# Nanobody changes along a helical face of NIPBL

The nanobody covered one face of a helix near the end of the target chain, a segment of the NIPBL protein, along with a neighbouring patch made mostly of loops. All structures and binding outcomes here were computed predictions, and none was measured in an experiment.

Target sequence: MNESVDVMDVIAICCPKYKDRPQIERVVQKTSNGFSVQWMAGSYSGSWTEAKRRDGRKLVPWVDTIKESDIIYKKIALTSANKLTNKVVQTLRSLYAAKDGTSS

Starting nanobody: QLQLVESGGGLVQAGGSMRLSCAASGSIIDSVMGWHRQAPGKQRELVAAIVEDFTLYDDSVKGRFTISRDNTKNTVYLQMNSLKVEDTAVYYCARTTIGFNPLMYWGQGTQVTVSS

Folding the sequences together gives this model.
Amino acid sequence: MNESVDVMDVIAICCPKYKDRPQIERVVQKTSNGFSVQWMAGSYSGSWTEAKRRDGRKLVPWVDTIKESDIIYKKIALTSANKLTNKVVQTLRSLYAAKDGTSS
Amino acid sequence: QLQLVESGGGLVQAGGSMRLSCAASGSIIDSVMGWHRQAPGKQRELVAAIVEDFTLYDDSVKGRFTISRDNTKNTVYLQMNSLKVEDTAVYYCARTTIGFNPLMYWGQGTQVTVSS
């Protein structure tokens, strides 16, 4: 069963640089070769907010382009406190482990 | 102890189709199930994974391979269509437990050889 990726969806992409900080994005726009996404800042246990970068003297949303193949988890529902649920955290950790292929 | 047994591999001509099966000795409902492959001299790579209703595919197989599962039989399938010589590899079934500290379990592998 294929799930489509729609504008405003919250997704996770591979691969996190740090074990305690998954890579969470909000889809801004579909593109010809993938998606334009806005980085989110947070952690597995913390609240998630819009990530920003400096552009001269202003802070602007941190937007990037990704391919559909970069997406490892789709349609994440954040809690009212903008946190990941325990189920999403557990599933996401398992998906990253599966993608990495490291035996333990 | 959970066991994973792959079957269905073999020799196939390029352009052909093949279906791999992976039978688990226990429930797969609360797991990420996946197929990985390792070609000679290459690192093992994820080909496809399935959890609940989500599926993931490597770019090299998207549109040609389909992962599916039957929870009543604790079995995962990989339907491989439009096979290419580059798909030649040992294919491994993998189970990743869902949790804060996931564990991976591997089958013994089944050889898929695609001849031109």

Residues were numbered sequentially along each chain, not by an antibody scheme. In the starting model, the binder's CDR3 loop lay along the target from N86 to G101, while V32 of CDR1 met target S94 and L95. CDR2 reached target I72 and Y73, and its E52 formed a salt bridge with target K87. Each step began from the best design so far, and its changes were kept only if predicted binding improved.

## CDR3 along the target helix

Step 1 combined T96→Q and F100→D in the binder and was predicted to diminish binding greatly. T96 had rested against target S94, and the F100 ring had covered target N86, V89 and Q90. The variant could not be placed reliably, so its contacts were unknown. A charged aspartate may have been a poor substitute for that ring, but the longer glutamine could also have been responsible.

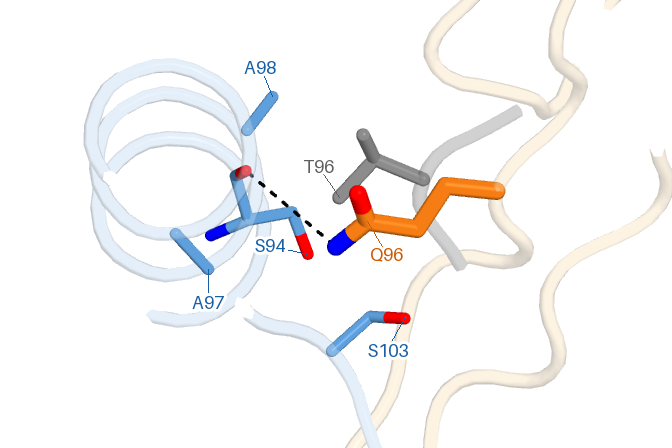
T96→Q, with the old side chain in gray, the new one in orange, and target S94, A97, A98 and S103 in blue. Here and below, any dashes link polar atoms that lie close in one sampled model; the text counts only contacts that most of the models share.

In step 2, F100→R alone diminished predicted binding. The arginine only grazed target Q90 and gave up the packing against N86 and V89. New contacts from binder L56 to target L95 and K99 did not compensate. A flexible, charged chain apparently covered this part of the helix less well than a flat ring.

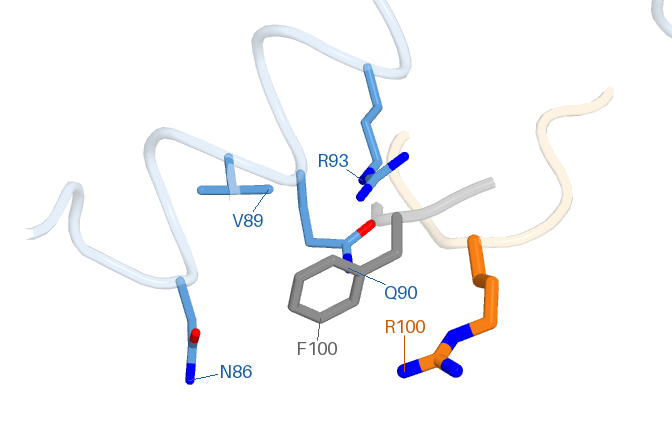
F100→R beside target N86, V89, Q90 and R93.

Pairing F100→R with M104→I in step 3 was also predicted to diminish binding relative to the starting design. R100 merely brushed target Q90 and R93. Further along CDR3, methionine had spanned target A98 and G101, whereas the shorter, branched isoleucine reached only G101. Since the arginine was unfavorable alone, the isoleucine's share remained unclear.

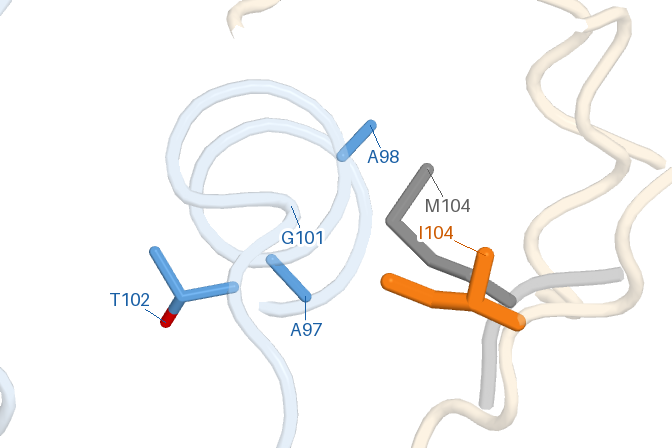
M104→I near target A97, A98, G101 and T102.

## The CDR2 patch and the middle of CDR3

Step 4 made F54→L in CDR2 and G99→Q in CDR3, a pair predicted to diminish binding. F54 had touched target E3 and Y73, and leucine touched I72 and Y73. Q99 kept the hydrogen bond from its backbone to target S94, but its neighbour F100 lost target N86 and V89. That indirect loss may have mattered, though it could not be assigned to either change.

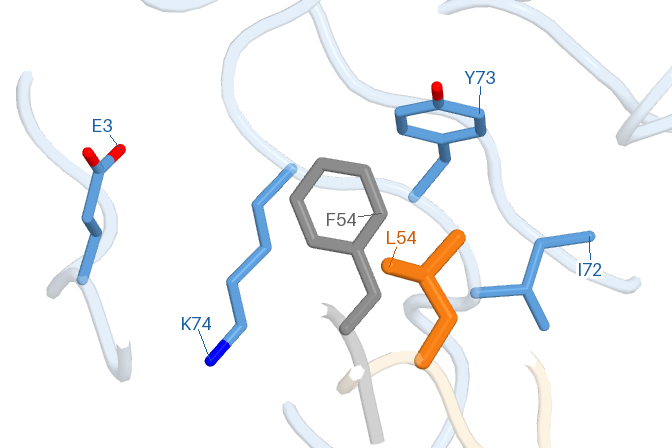
F54→L with target E3, I72, Y73 and K74.

With I98→P and F100→I in CDR3, step 5 was predicted to diminish binding sharply. I98 had leaned on target Q90 beside the F100 ring, and no dependable arrangement emerged for the variant. Proline restricts the backbone and isoleucine lacks a broad aromatic face, so either could have unsettled the loop.

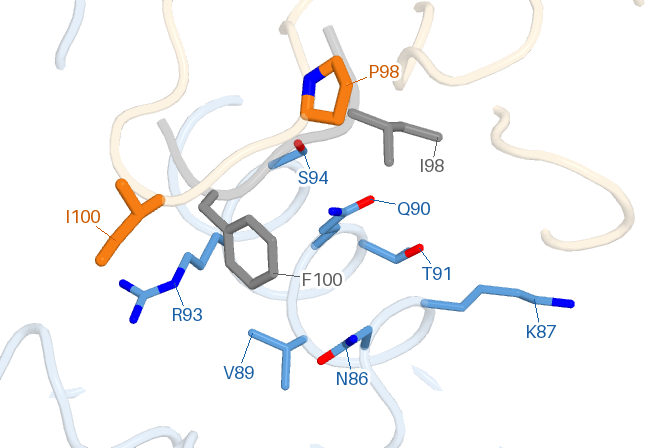
I98→P and F100→I along target N86, V89, Q90, T91 and R93.

Step 6, L56→M in CDR2 with P102→I in CDR3, diminished predicted binding. Methionine met target I72 just as leucine had. Proline had nestled against target R93, S94 and A97, but isoleucine retained only R93. Binder G99 also lost its hydrogen bond to target S94, and F100 slipped off target N86 and V89. The proline ring may have held CDR3 in a shape that matched the helix.

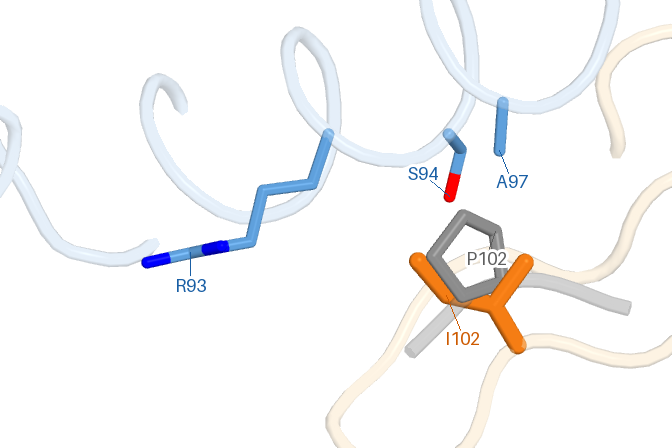
P102→I facing target R93, S94 and A97.

The CDR3 changes of step 7, F100→W and M104→F, were predicted to diminish binding. Tryptophan lay on target Q90 and R93, leaving N86 and V89, while F104 kept target G101 and traded A98 for S103. Binder T96, T97 and P102 all lost contact with target S94. The bulkier side chains may have pried the loop away there, outweighing the packing gained by binder V32 and F54.

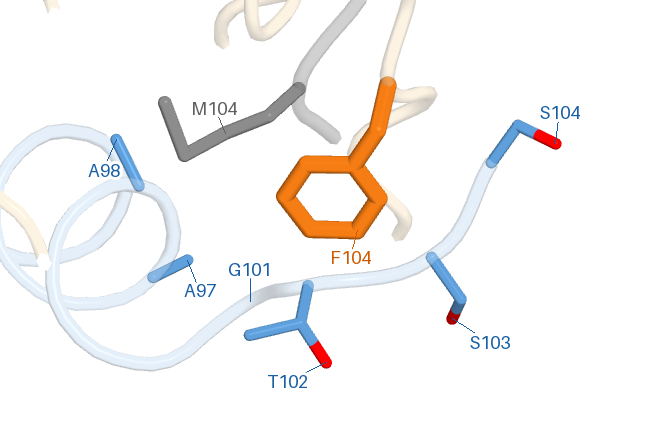
M104→F near target A97, A98, G101 and S103.

Step 8 put F54→L and L56→R into CDR2 and was predicted to diminish binding. L54 kept target Y73 but lost E3, and R56 still touched target I72, now bringing a charge near that nonpolar side chain. Binder F100 lost target N86, while framework K62 gained a salt bridge to target E68. Thinner packing was a plausible cause.

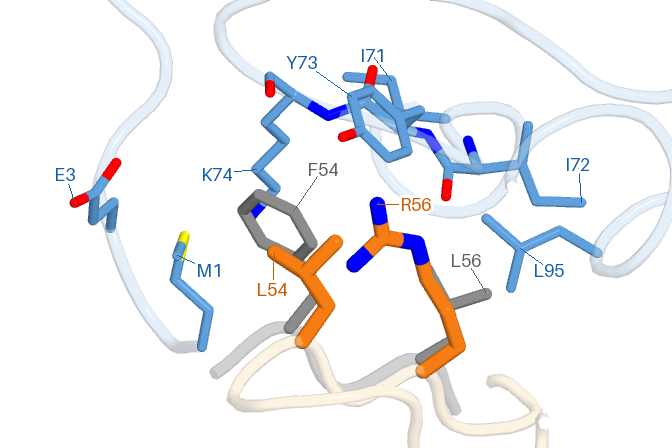
F54→L and L56→R around target E3, I72, Y73 and L95.

In step 9, the single CDR3 change G99→S was predicted to boost binding, and the variant became the best design so far. Serine kept glycine's backbone hydrogen bond to target S94. The salt bridge from binder K62 to target E68 appeared again, but it lay outside the changed loop and had also accompanied the loss in step 8. The contacts therefore gave no clear explanation. Serine, being less flexible than glycine, may have steadied the loop while adding little bulk.

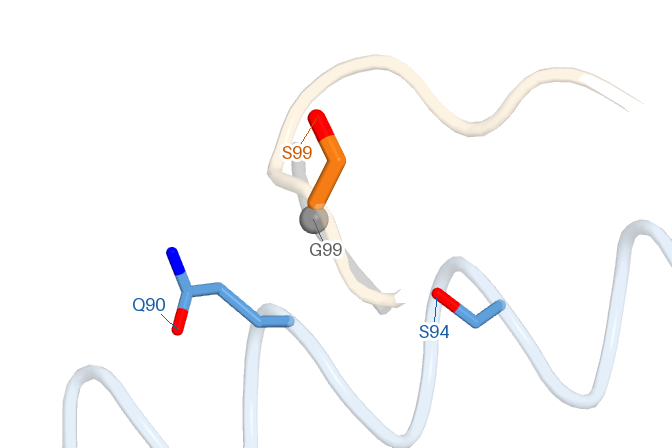
G99→S beside target Q90 and S94.

## Binder side chains around target Q90 to L95

Step 10 applied S99→P and F100→H to that design, and the pair was predicted to diminish binding severely. The backbones of S99 and F100 had been hydrogen-bonded to target S94 and R93, respectively, and the variant found no trustworthy placement. Proline has no backbone NH to donate, and histidine is smaller and more polar than phenylalanine, so both were plausible causes.

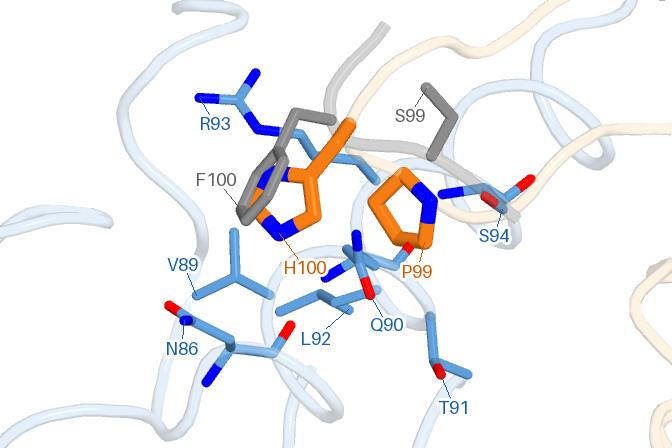
S99→P and F100→H, laid onto the earlier design's pose, with target N86, V89, Q90, R93 and S94.

V32→A in CDR1 and F54→L in CDR2, tried in step 11, greatly diminished predicted binding. V32 had touched target S94 and L95, and F54 by then sat against target I72, Y73 and L95. The new complex was too uncertain to interpret. Shrinking both side chains may have stripped the hydrophobic cover from target L95.

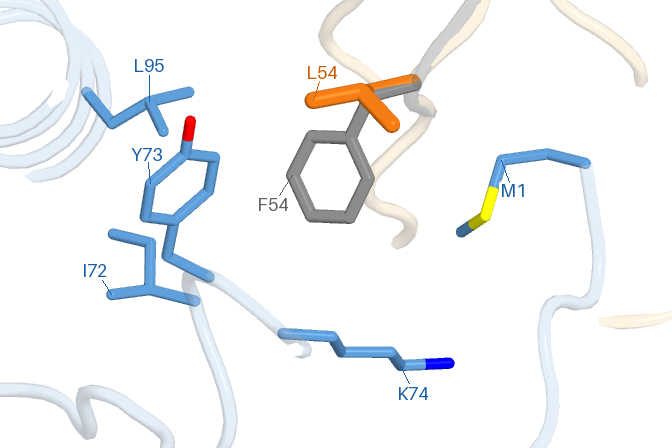
F54→L, laid onto the earlier design's pose, among target M1, I72, Y73, K74 and L95.

Step 12 tested I98→Y alone, which was predicted to diminish binding steeply. Isoleucine had contacted target Q90, but with tyrosine the binder had no reliable position on the target. This CDR3 site may have lacked room for a long, rigid ring, although no new contacts were available to confirm that.

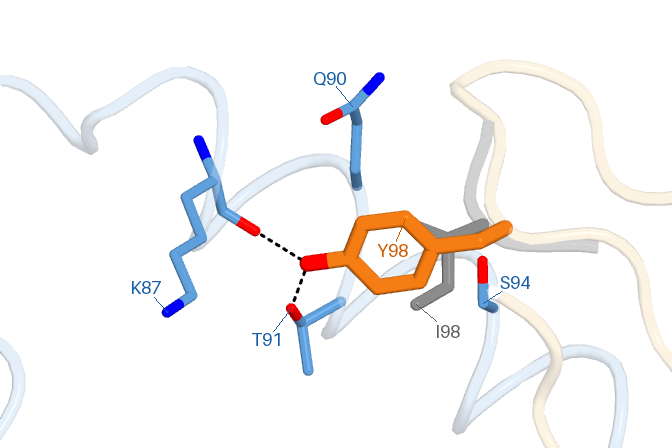
I98→Y next to target K87, Q90, T91 and S94.

Step 13 introduced F54→Y and F100→Y, which together were predicted to boost binding, and both were carried forward. Y54 kept the packing against target I72 and Y73, exchanged L95 for K74, and formed hydrogen bonds to the backbone of I72 and Y73. Y100 stayed on target V89 and Q90, lay against R93, and hydrogen-bonded to N86. Tyrosine probably suited these partly polar sites by preserving the ring and adding a hydroxyl, but neither change was tested separately.

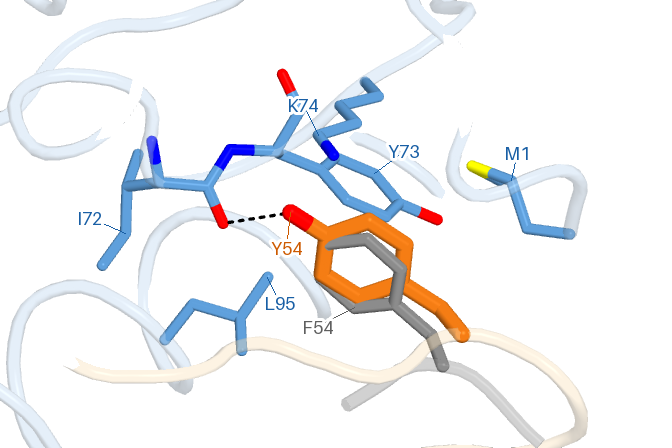
F54→Y among target M1, I72, Y73, K74 and L95.

## CDR3 around target S94 and A97

In step 14, T96→V with I98→L boosted predicted binding, and both joined the best design so far. Valine, shaped like threonine but with a methyl in place of the hydroxyl, kept target S94 and added A98. Position 98 of the binder moved its contact from target Q90 to T91, and the Y100 backbone gained a hydrogen bond to target R93. The pair seemed to seat nonpolar side chains more snugly on the helix, with the share of each unresolved.

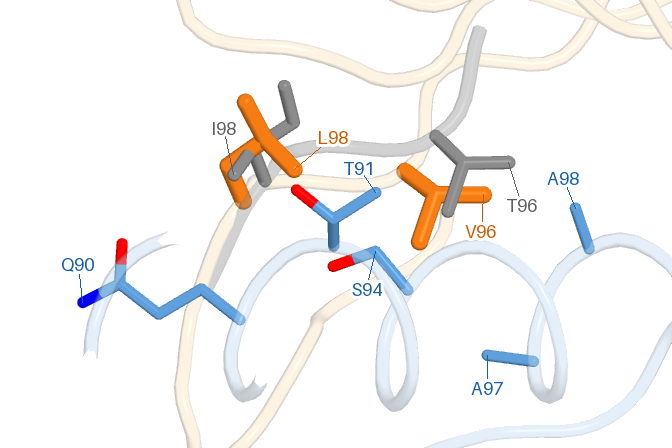
T96→V and I98→L along target Q90, T91, S94, A97 and A98.

P102→F, the only change in step 15, was predicted to diminish binding greatly. Phenylalanine kept target A97 but lost R93 and S94, and the binder shifted on the target. Binder V32 left target L95, while Y54 lost target K74 and its hydrogen bond to the I72 backbone. New CDR2 contacts with target T91, L95 and Y73 did not make up the difference. The large side chain apparently could not reproduce proline's close fit or its constraint on the loop.

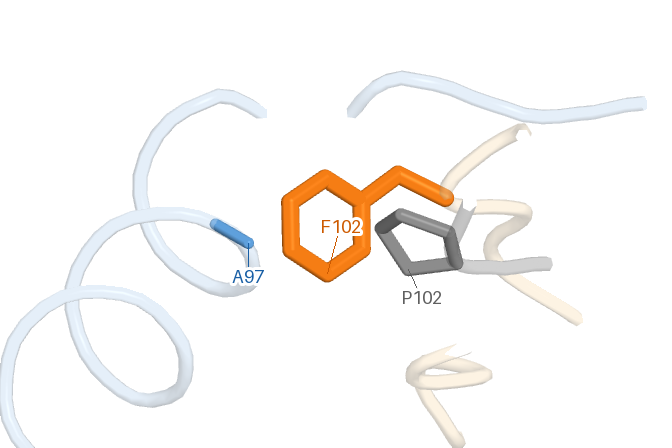
P102→F near target A97, with the old binder laid onto the new pose.

Step 16 combined S99→H and P102→V and was predicted to diminish binding. Histidine made no lasting contact, forfeiting the backbone hydrogen bond to target S94, and valine touched only target A97. The binder shifted, with the same CDR1 and CDR2 contact changes as in step 15. That repetition pointed to the missing proline as the source of the shift, although histidine may have added to the loss.

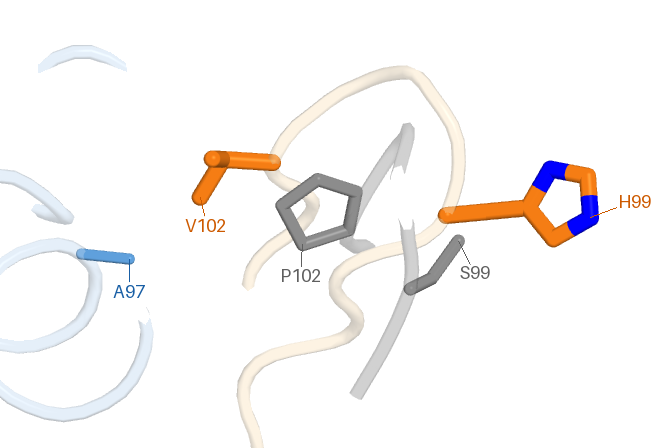
S99→H and P102→V with target A97, the old binder laid onto the new pose.

For step 17, V96→Q and T97→S were predicted to diminish binding sharply. V96 had rested on target S94 and A98, and the T97 backbone had bonded to target S94. No credible complex was obtained. As in step 1, glutamine may have been too long or polar for this site, but each time it came with another change.

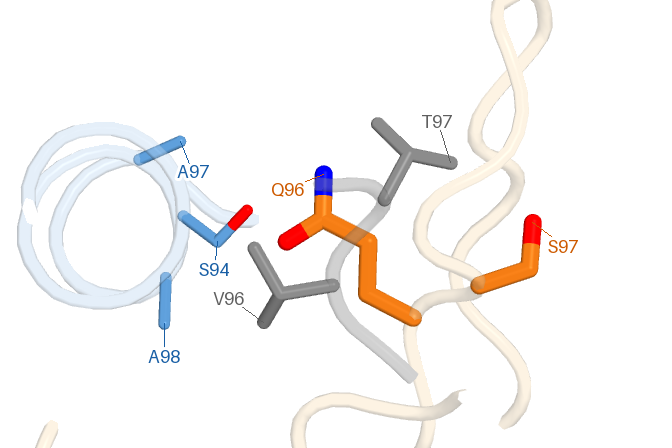
V96→Q and T97→S beside target S94, A97 and A98.

## The whole interface

The best design overall came from step 14 and carried F54→Y, T96→V, I98→L, G99→S and F100→Y. Together these were predicted to boost binding greatly over the start, with moderate confidence in the modelled interface.

Final nanobody: QLQLVESGGGLVQAGGSMRLSCAASGSIIDSVMGWHRQAPGKQRELVAAIVEDYTLYDDSVKGRFTISRDNTKNTVYLQMNSLKVEDTAVYYCARVTLSYNPLMYWGQGTQVTVSS

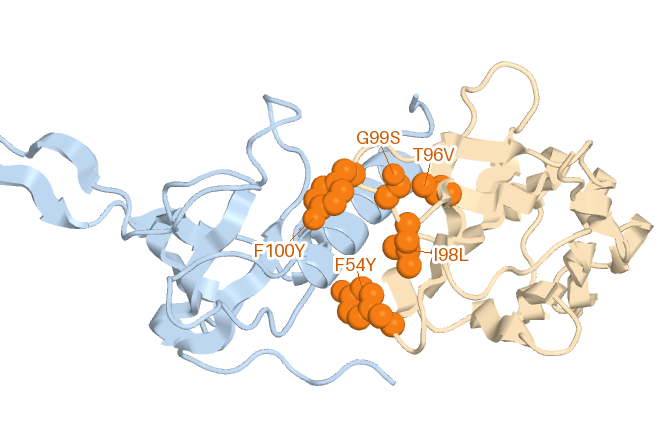
The final complex, with the target in pale blue, the binder in pale orange, and side chains that differ from the start as orange spheres.

The predictions favored a CDR3 fitted closely to the target helix, with the backbones of binder T97 and S99 hydrogen-bonded to target S94. The preferred loop had a compact nonpolar valine at 96, an aliphatic leucine at 98, a small serine at 99 and proline at 102. Tyrosines were favored as a pair at binder 54 and 100, offering rings and hydrogen bonds to the target's I72–K74 loop and N86–R93 stretch, respectively. Binder V32 and L56 supplied nonpolar packing, while E52, H36 and D59 held polar contacts to target K87, A98 and S69 that no step tested.

The clearest things to avoid in the binder, each predicted to diminish binding on its own, were tyrosine at 98, phenylalanine at 102 and arginine at 100. Paired changes argued more tentatively against leucine at 54, glutamine at 96, larger side chains or proline at 99, and other replacements for P102. Added bulk alone was not rewarded: the predictions favored modest changes that kept the aromatic rings and the loop's close fit to the helix.